Side-chain replacements in a minibinder against ubiquitin-like protein 5

The surface of ubiquitin-like protein 5 covered by this 90-residue helical minibinder was a largely hydrophobic helical stretch, flanked by loops rich in aromatic side chains and dotted with charges. Nothing was measured in a laboratory: every structure and every effect was a computed prediction.

Target sequence: MIEVVCNDRLGKKVRVKCNTDDTIGDLKKLIAAQTGTRWNKIVLKKWYTIFKDHVSLGDCILFLTFVKGFIYLNEIHDGMNLELYYQ

Starting binder sequence: GLSAKAAARAIRLKKEVKRELKKRLKEELAKKGLMSKKEIDLLVDEMINEYSNKEFLKVIELYKKEAGSEEKGKELFVEKVVEITVKINQ

Structure prediction before any mutation:
């Protein structure tokens, strides 16, 4: 169980608890349910990278932490921050 | 913190790693139209600049211990970052 903090352009934060096995698509659906928006209008982004729906949150965490060595993979942070856009 | 010698080593290693990451990601992503060369440059700079010099030396030391030398450790780090970045963008 991890917490994802999604920051929109207005500075508003959406906090969602999910699993590393969930996909970006799954996360978008959770955000949509919480915000009353349409999941397919949600874009999640960090560092010039738009995350595609099929990508697992575990892979997003690895990407965001730069894989600090396979010895430390089990100690990756239990949360992450993403940029939230609506299209 | 860091001595002047250690800080210079960190800066050199960051510069070398950035160069290799940009080269490798352009081959894997830009040539396939998955990400522009400019976006790759910005991404790599952001990734590596996120590390303090002290943190970066710690990470390279861990990869050095695993790979057997500083040069091989640096190459292993680059390989792992390329692998996940390509995976994310496919």
């Amino acid at each position: 169980m991890i917490e994802v903090v999604c920051n929109d352009r207005l500075g508003k934060k959406v906090r969602v608890k999910c699993n590393t096995d969930d996909t970006i698509g799954d996360l978008k659906k959770l955000i949509a349910a919480q915000t009353g928006t349409r999941w397919n209008k949600i874009v999640l982004k960090k560092w010039y990278t738009i995350f595609k729906d099929h990508v697992s949150l575990g892979d997003c965490i690895l990407f965001l932490t730069f894989v600090k060595g396979f010895i430390y993979l089990n100690e990756i942070h239990d949360g992450m921050n993403l940029e939230l856009y609506y299209q | 913190g860091l001595s002047a010698k250690a800080a210079a080593r960190a800066i050199r290693l960051k510069k070398e790693v950035k160069r290799e990451l940009k080269k490798r990601l352009k081959e894997e992503l830009a040539k396939k139209g998955l990400m522009s060369k400019k976006e790759i440059d910005l991404l790599v700079d952001e990734m590596i600049n996120e590390y303090s010099n002290k943190e970066f030396l710690k990470v390279i030391e861990l990869y050095k211990k695993e790979a057997g030398s500083e040069e091989k450790g640096k190459e292993l780090f680059v390989e792992k970052v390329v692998e996940i970045t390509v995976k994310i963008n496919q």

In the starting model, the binder's second helix laid Leu42, Leu43, Glu46, Met47 and Glu50 across a patch formed by target Trp47, Tyr48, Phe63 and Phe66. The third helix met the stretch from target Val67 to Tyr72. The fourth set Ile84, Thr85 and Ile88 around target Phe63, and paired Lys87 with target Asp59 in a salt bridge. Each mutant was made from the running best, initially this design, and compared with it.

The first mutant combined p.Met47Leu and p.Thr85Arg, and its predicted effect was to reduce binding greatly. Binder Met47 had rested on target Trp47, Phe63 and Phe66, and binder Thr85 also on Phe63, whereas the mutant could not be placed reliably on the target. A long, charged arginine may have suited this aromatic patch poorly, or branched leucine may have fitted less well than flexible methionine. The replacements were not tested separately, and both were dropped.

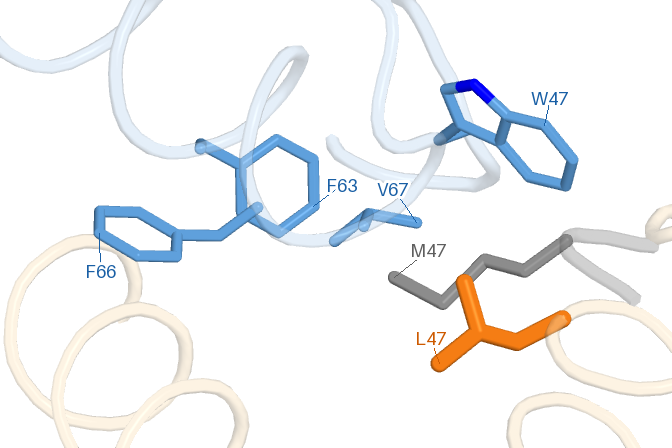
The p.Met47Leu replacement with target Trp47, Phe63, Phe66 and Val67, showing the old side chain in gray, the new in orange and target residues in blue, as in all close-ups. Only one of the repeated predictions is pictured each time, with dashes for its possible hydrogen bonds; only those that persist from model to model count as bonds in the text.

Mutant p.Leu62Lys was classed by the prediction as affinity-preserving. Binder Leu62 had lain against target Tyr72, while the lysine only grazed target Ile71. The binder shifted, its Met47 leaving target Phe63 and Phe66 for Val67, its Leu43 losing target Trp47, and its Glu46 gaining a hydrogen bond to target Tyr48. Gains and losses apparently balanced, and the starting design remained the running best.

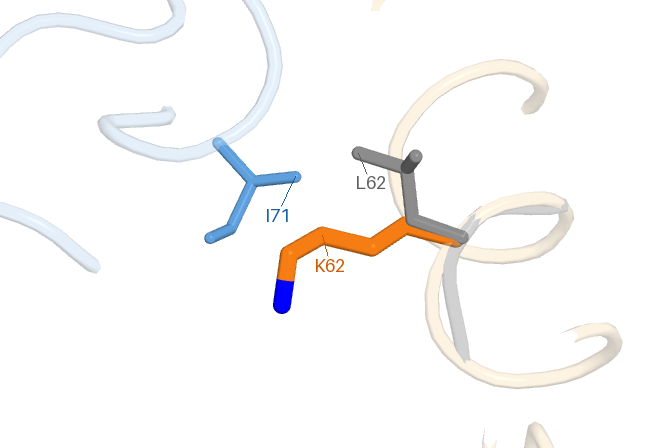
The p.Leu62Lys replacement with target Ile71, the old binder superimposed on the new pose.

The binder bearing p.Glu50Asn was predicted to engage the target far less tightly than the running best. Binder Glu50 had leaned on target Trp47, and with asparagine there no dependable arrangement of the complex emerged. The shorter side chain may have given up that support without finding another in this sequence context. The mutant was set aside.

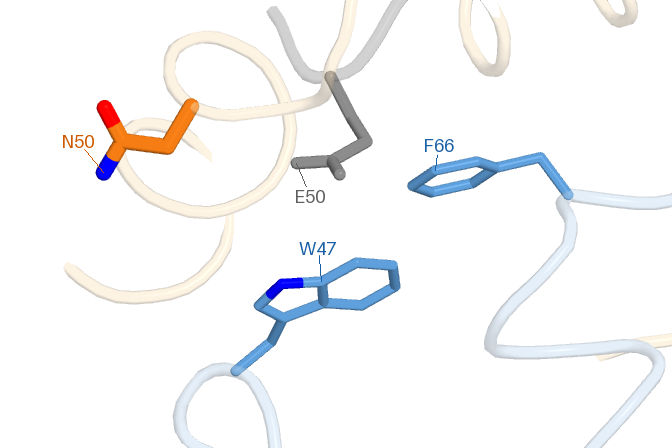
The p.Glu50Asn replacement with target Trp47 and Phe66, the mutant superimposed on the earlier design's pose.

What p.Ile48Leu and p.Asn89Ile together did to modelled binding was to reduce it. Binder position 48 had no lasting contact with the target in either form. Binder Ile89 retained the backbone hydrogen bond to target Lys52 and added contact with target Thr49, while binder Glu55 gained a salt bridge to target Lys68. These gains did not explain the decline, and neither replacement was kept.

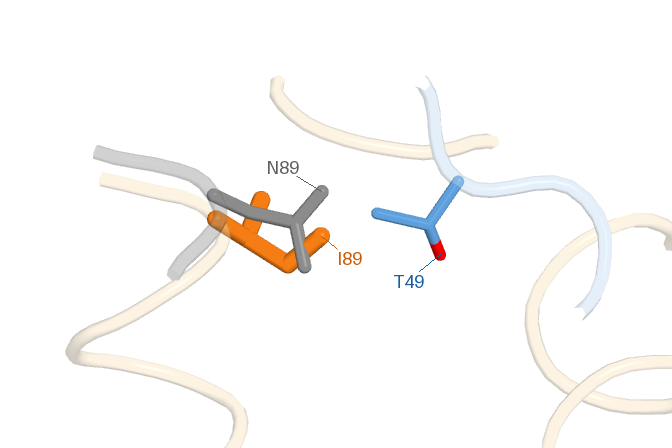
The p.Asn89Ile replacement with target Thr49.

The mutant carrying p.Leu42Tyr and p.Leu62Phe was computed to be affinity-lowering. The binder's leucines had rested on target Tyr48 and Tyr72, respectively, but Tyr42 merely brushed its partner and Phe62 found no steady one. Binder Met47 also exchanged target Phe63 and Phe66 for Val67. The larger rings thus packed less closely than the leucines, although neither could be blamed individually, and both were discarded.

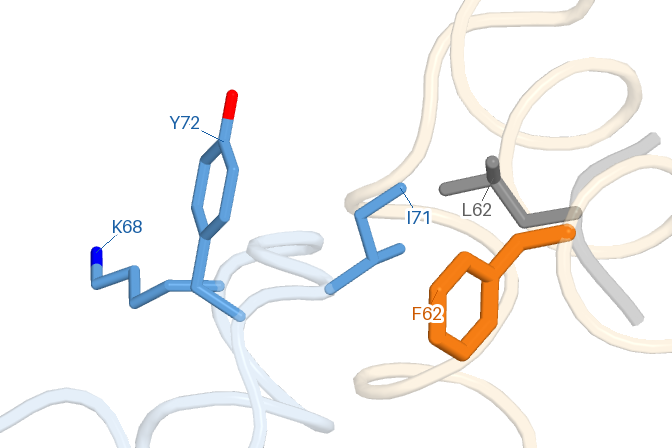
The p.Leu62Phe replacement with target Lys68, Ile71 and Tyr72.

With p.Leu42Val, the binder was expected to hold the target less tightly than the running best. Valine still reached target Tyr48, but the binder moved, separating its Met47 from target Phe63 and its Ile88 from target Cys60. New contacts, including a hydrogen bond from binder Tyr51 to the backbone of target Phe66, seemingly did not compensate. Leucine stayed.

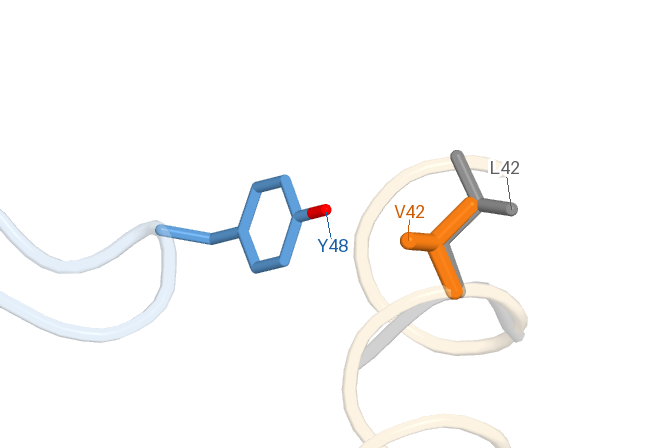
The p.Leu42Val replacement with target Tyr48, the old binder superimposed on the new pose.

The joint effect of p.Glu50Asn and p.Leu62Lys was to improve predicted binding. Where binder Glu50 had leaned on target Trp47, Asn50 now formed a hydrogen bond to the backbone of target Val67, a role well suited to a short amide. Binder position 62 gave up target Tyr72 and had no steady partner. In the shifted complex, binder Met47 moved from target Phe63 and Phe66 to Val67, while binder Tyr51 met target Gly69 and hydrogen-bonded to the backbone of target Phe66.

Alone, the asparagine had been very harmful and the lysine neutral, so the benefit belonged to the combination. Possibly the loss of Leu62 let the binder settle where Asn50 could reach the target backbone. This double mutant became the running best.

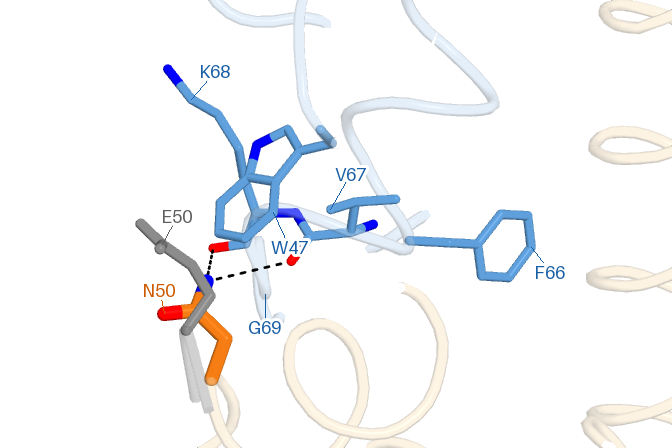
The p.Glu50Asn replacement with target Trp47, Phe66, Val67, Lys68 and Gly69.

Mutant p.Ile88Val was affinity-preserving in the model. Valine maintained the isoleucine's contacts with target Val55, Asp59 and Phe63 and added Phe51, while binder Leu43 reached target Tyr48. The site appeared to accept either branched hydrophobic side chain, and with no clear advantage the replacement was not carried forward.

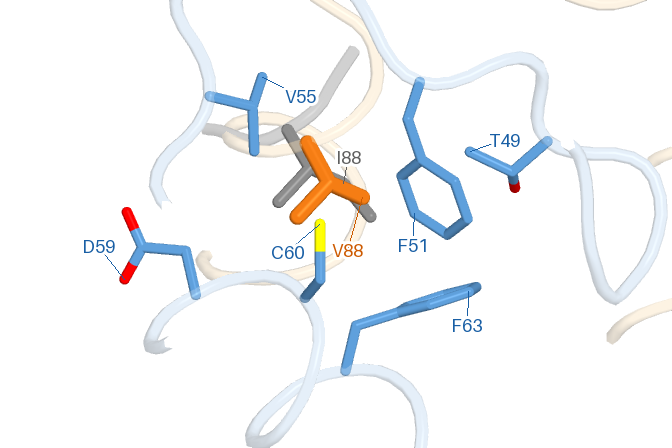
The p.Ile88Val replacement with target Thr49, Phe51, Val55, Asp59, Cys60 and Phe63.

The binder bearing p.Glu61Asp was predicted to engage the target about as tightly as the running best. Neither acid at this third-helix position made persistent contact with the target, so shortening the side chain while conserving its charge probably mattered little. Glutamate was retained.

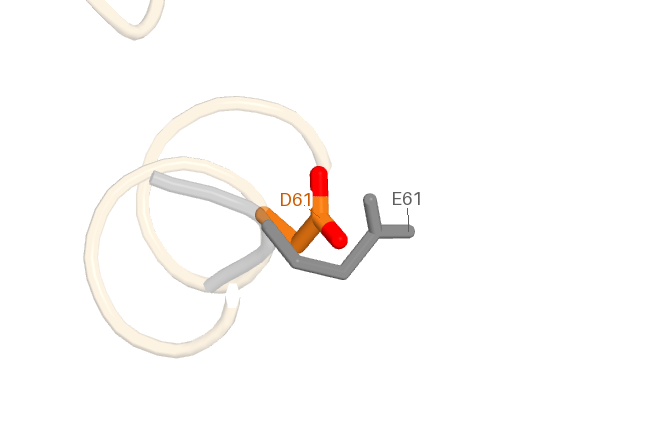
The p.Glu61Asp replacement, with no target residue near enough to be drawn.

The p.Ala7Val mutant did essentially nothing to computed binding. The position lay in the binder's first helix, where neither alanine nor valine engaged the target, and the added hydrophobic bulk presumably had no target surface to cover. The running best was unchanged.

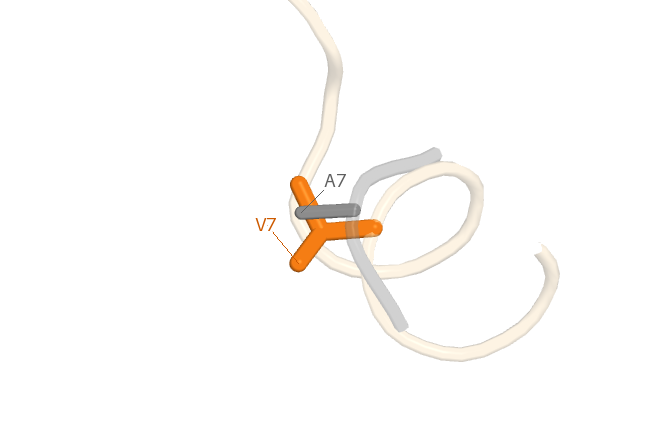
The p.Ala7Val replacement, with no target residue close enough to appear.

Mutant p.Leu42Ala was predicted to preserve affinity. Alanine still touched target Tyr48, as leucine had, which suggested that a large side chain was dispensable here. Valine had been unfavorable, but in the starting design and with a shift of the whole binder, so size alone could not account for both results. The alanine was not adopted.

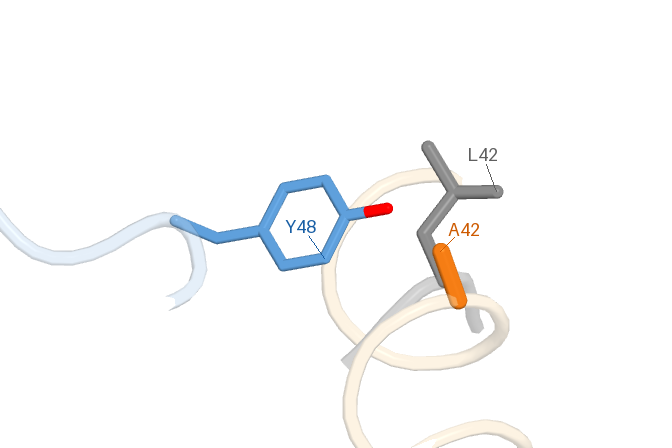
The p.Leu42Ala replacement with target Tyr48.

With p.Gln90Ser, the modelled binder held the target about as firmly as the running best. Its terminal residue kept a backbone hydrogen bond to target Lys52 but lost that to His54, while binder Met47 gained target Phe66 and binder Ile88 gained target Cys60. A residue that binds through its main chain may be fairly indifferent to its side chain. Glutamine remained.

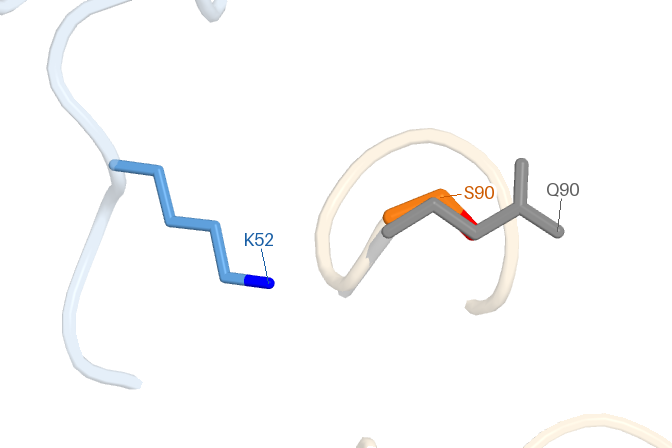
The p.Gln90Ser replacement with target Lys52.

What p.Glu46Phe did to predicted binding was to improve it. Binder Glu46 had lain against target Trp47 and Tyr48, and phenylalanine kept both while extending to target Val67. An aromatic ring probably matched these neighbors better than a carboxylate, offering more nonpolar surface without the cost of drawing a charge out of water. This mutant became the running best.

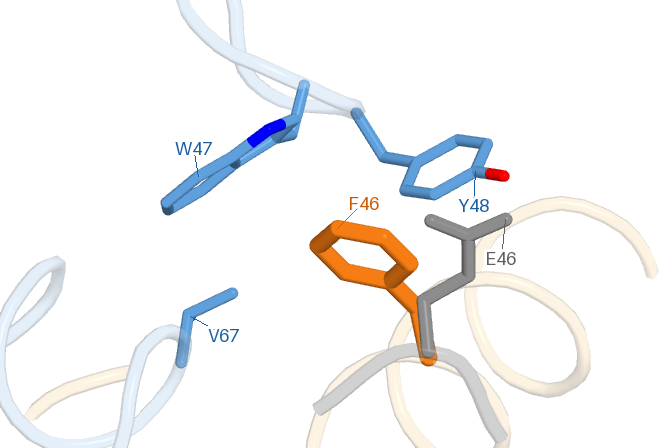
The p.Glu46Phe replacement with target Trp47, Tyr48 and Val67.

The mutant combining p.Phe46Asn and p.Met47Gly was classed as affinity-lowering in the prediction. Binder Asn46 still met target Trp47 and Tyr48, even hydrogen-bonding to the latter, but lost Val67. Binder Gly47 only skimmed that valine, on which methionine had rested, and binder Asn50 moved its hydrogen bond from the backbone of target Val67 to that of Lys68. Reduced cover of the valine and glycine's tendency to loosen helices were both plausible causes. Neither replacement was kept.

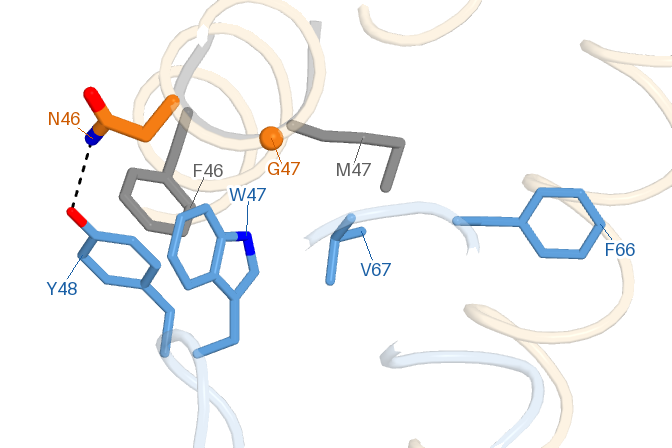
The p.Phe46Asn and p.Met47Gly replacements with target Trp47, Tyr48, Phe66 and Val67.

The binder bearing p.Ile84Tyr was expected to engage the target far less tightly than the running best. Binder Ile84 had nestled among target Asp59, Leu62, Phe63 and Phe66, whereas the mutant yielded no trustworthy model of the complex. A long, rigid ring tipped with a hydroxyl probably could not fit where these helices met. Isoleucine was retained.

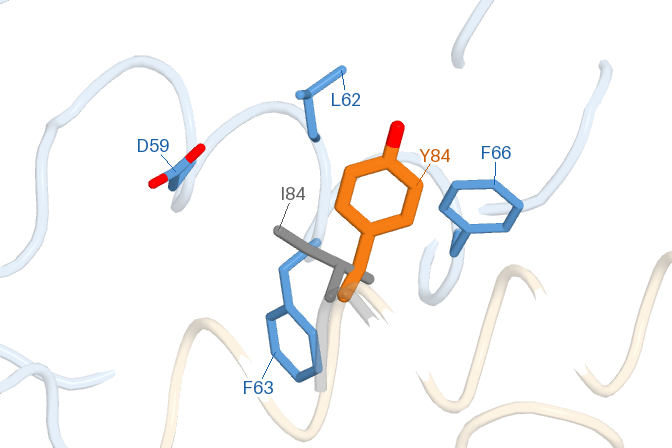
The p.Ile84Tyr replacement with target Asp59, Leu62, Phe63 and Phe66.

The computed effect of p.Glu55Asn was to strengthen binding. Glu55, in the binder's third helix, had scarcely reached target Ile71, whereas asparagine settled against it. A shorter, neutral side chain was plausibly easier to accommodate beside this hydrophobic residue than a charged one. The mutant became the running best.

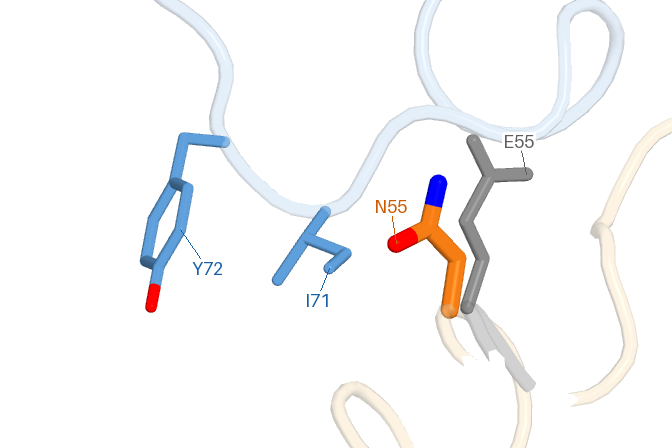
The p.Glu55Asn replacement with target Ile71 and Tyr72.

Mutant p.Asn50Trp was predicted to be strongly affinity-lowering. Tryptophan maintained contact with target Lys68 but lost the asparagine's hydrogen bond to the backbone of target Val67. Binder Leu43 and Met47 parted from target Val67 and Phe66, respectively, and binder Tyr51 switched its hydrogen bond from the backbone of target Phe70 to that of Phe66. The bulky indole apparently removed a polar anchor and disturbed the surrounding fit, and it was rejected.

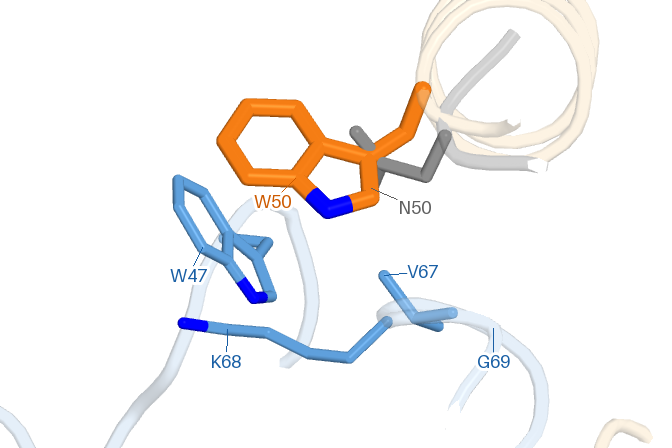
The p.Asn50Trp replacement with target Trp47, Val67, Lys68 and Gly69.

The best design overall therefore carried p.Glu46Phe, p.Glu50Asn, p.Glu55Asn and p.Leu62Lys. Its predicted binding was far better than that of the starting design, and its interface was modelled with confidence.

Final binder sequence: GLSAKAAARAIRLKKEVKRELKKRLKEELAKKGLMSKKEIDLLVDFMINNYSNKNFLKVIEKYKKEAGSEEKGKELFVEKVVEITVKINQ

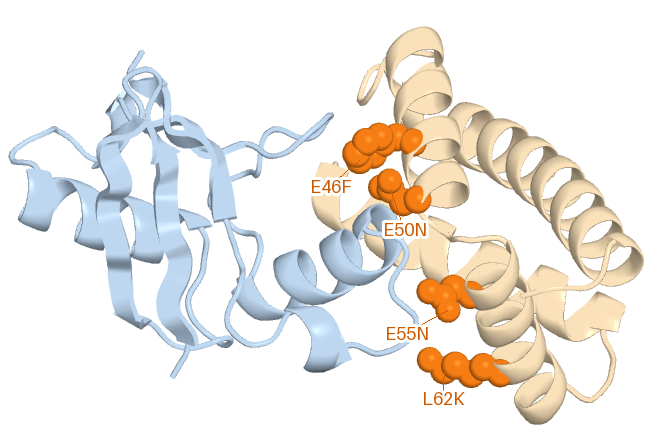
The whole final complex, with the target in pale blue, the binder in pale orange and the side chains that differ from the start as orange spheres.

Against this target, the predictions favored hydrophobic cover of the aromatic surface, together with small neutral amides along the stretch from target Val67 to Ile71. On the binder's second helix, this meant an aromatic ring at position 46 over target Trp47, Tyr48 and Val67, supported by binder Leu43 and Met47. Asparagine at binder position 50 hydrogen-bonded to the target backbone, but was favored only alongside binder Lys62, which in the final model bonded to the backbone of target Ile71. Binder Asn55 lay against that isoleucine, and binder Tyr51 against target Gly69 and Phe70. On the fourth helix, the favored design kept branched hydrophobic residues at positions 84 and 88 against target Phe63, and Lys87 opposite target Asp59.

The predictions disfavored tryptophan at binder position 50, tyrosine at 84 and, in the starting design, valine at 42 or asparagine alone at 50. They also disfavored both pairs of replacements that removed binder Met47, the paired aromatics at 42 and 62, and leucine at 48 with isoleucine at 89. The modest replacements tried at binder positions 7, 61, 88 and 90, like alanine at 42, were tolerated but offered no predicted gain.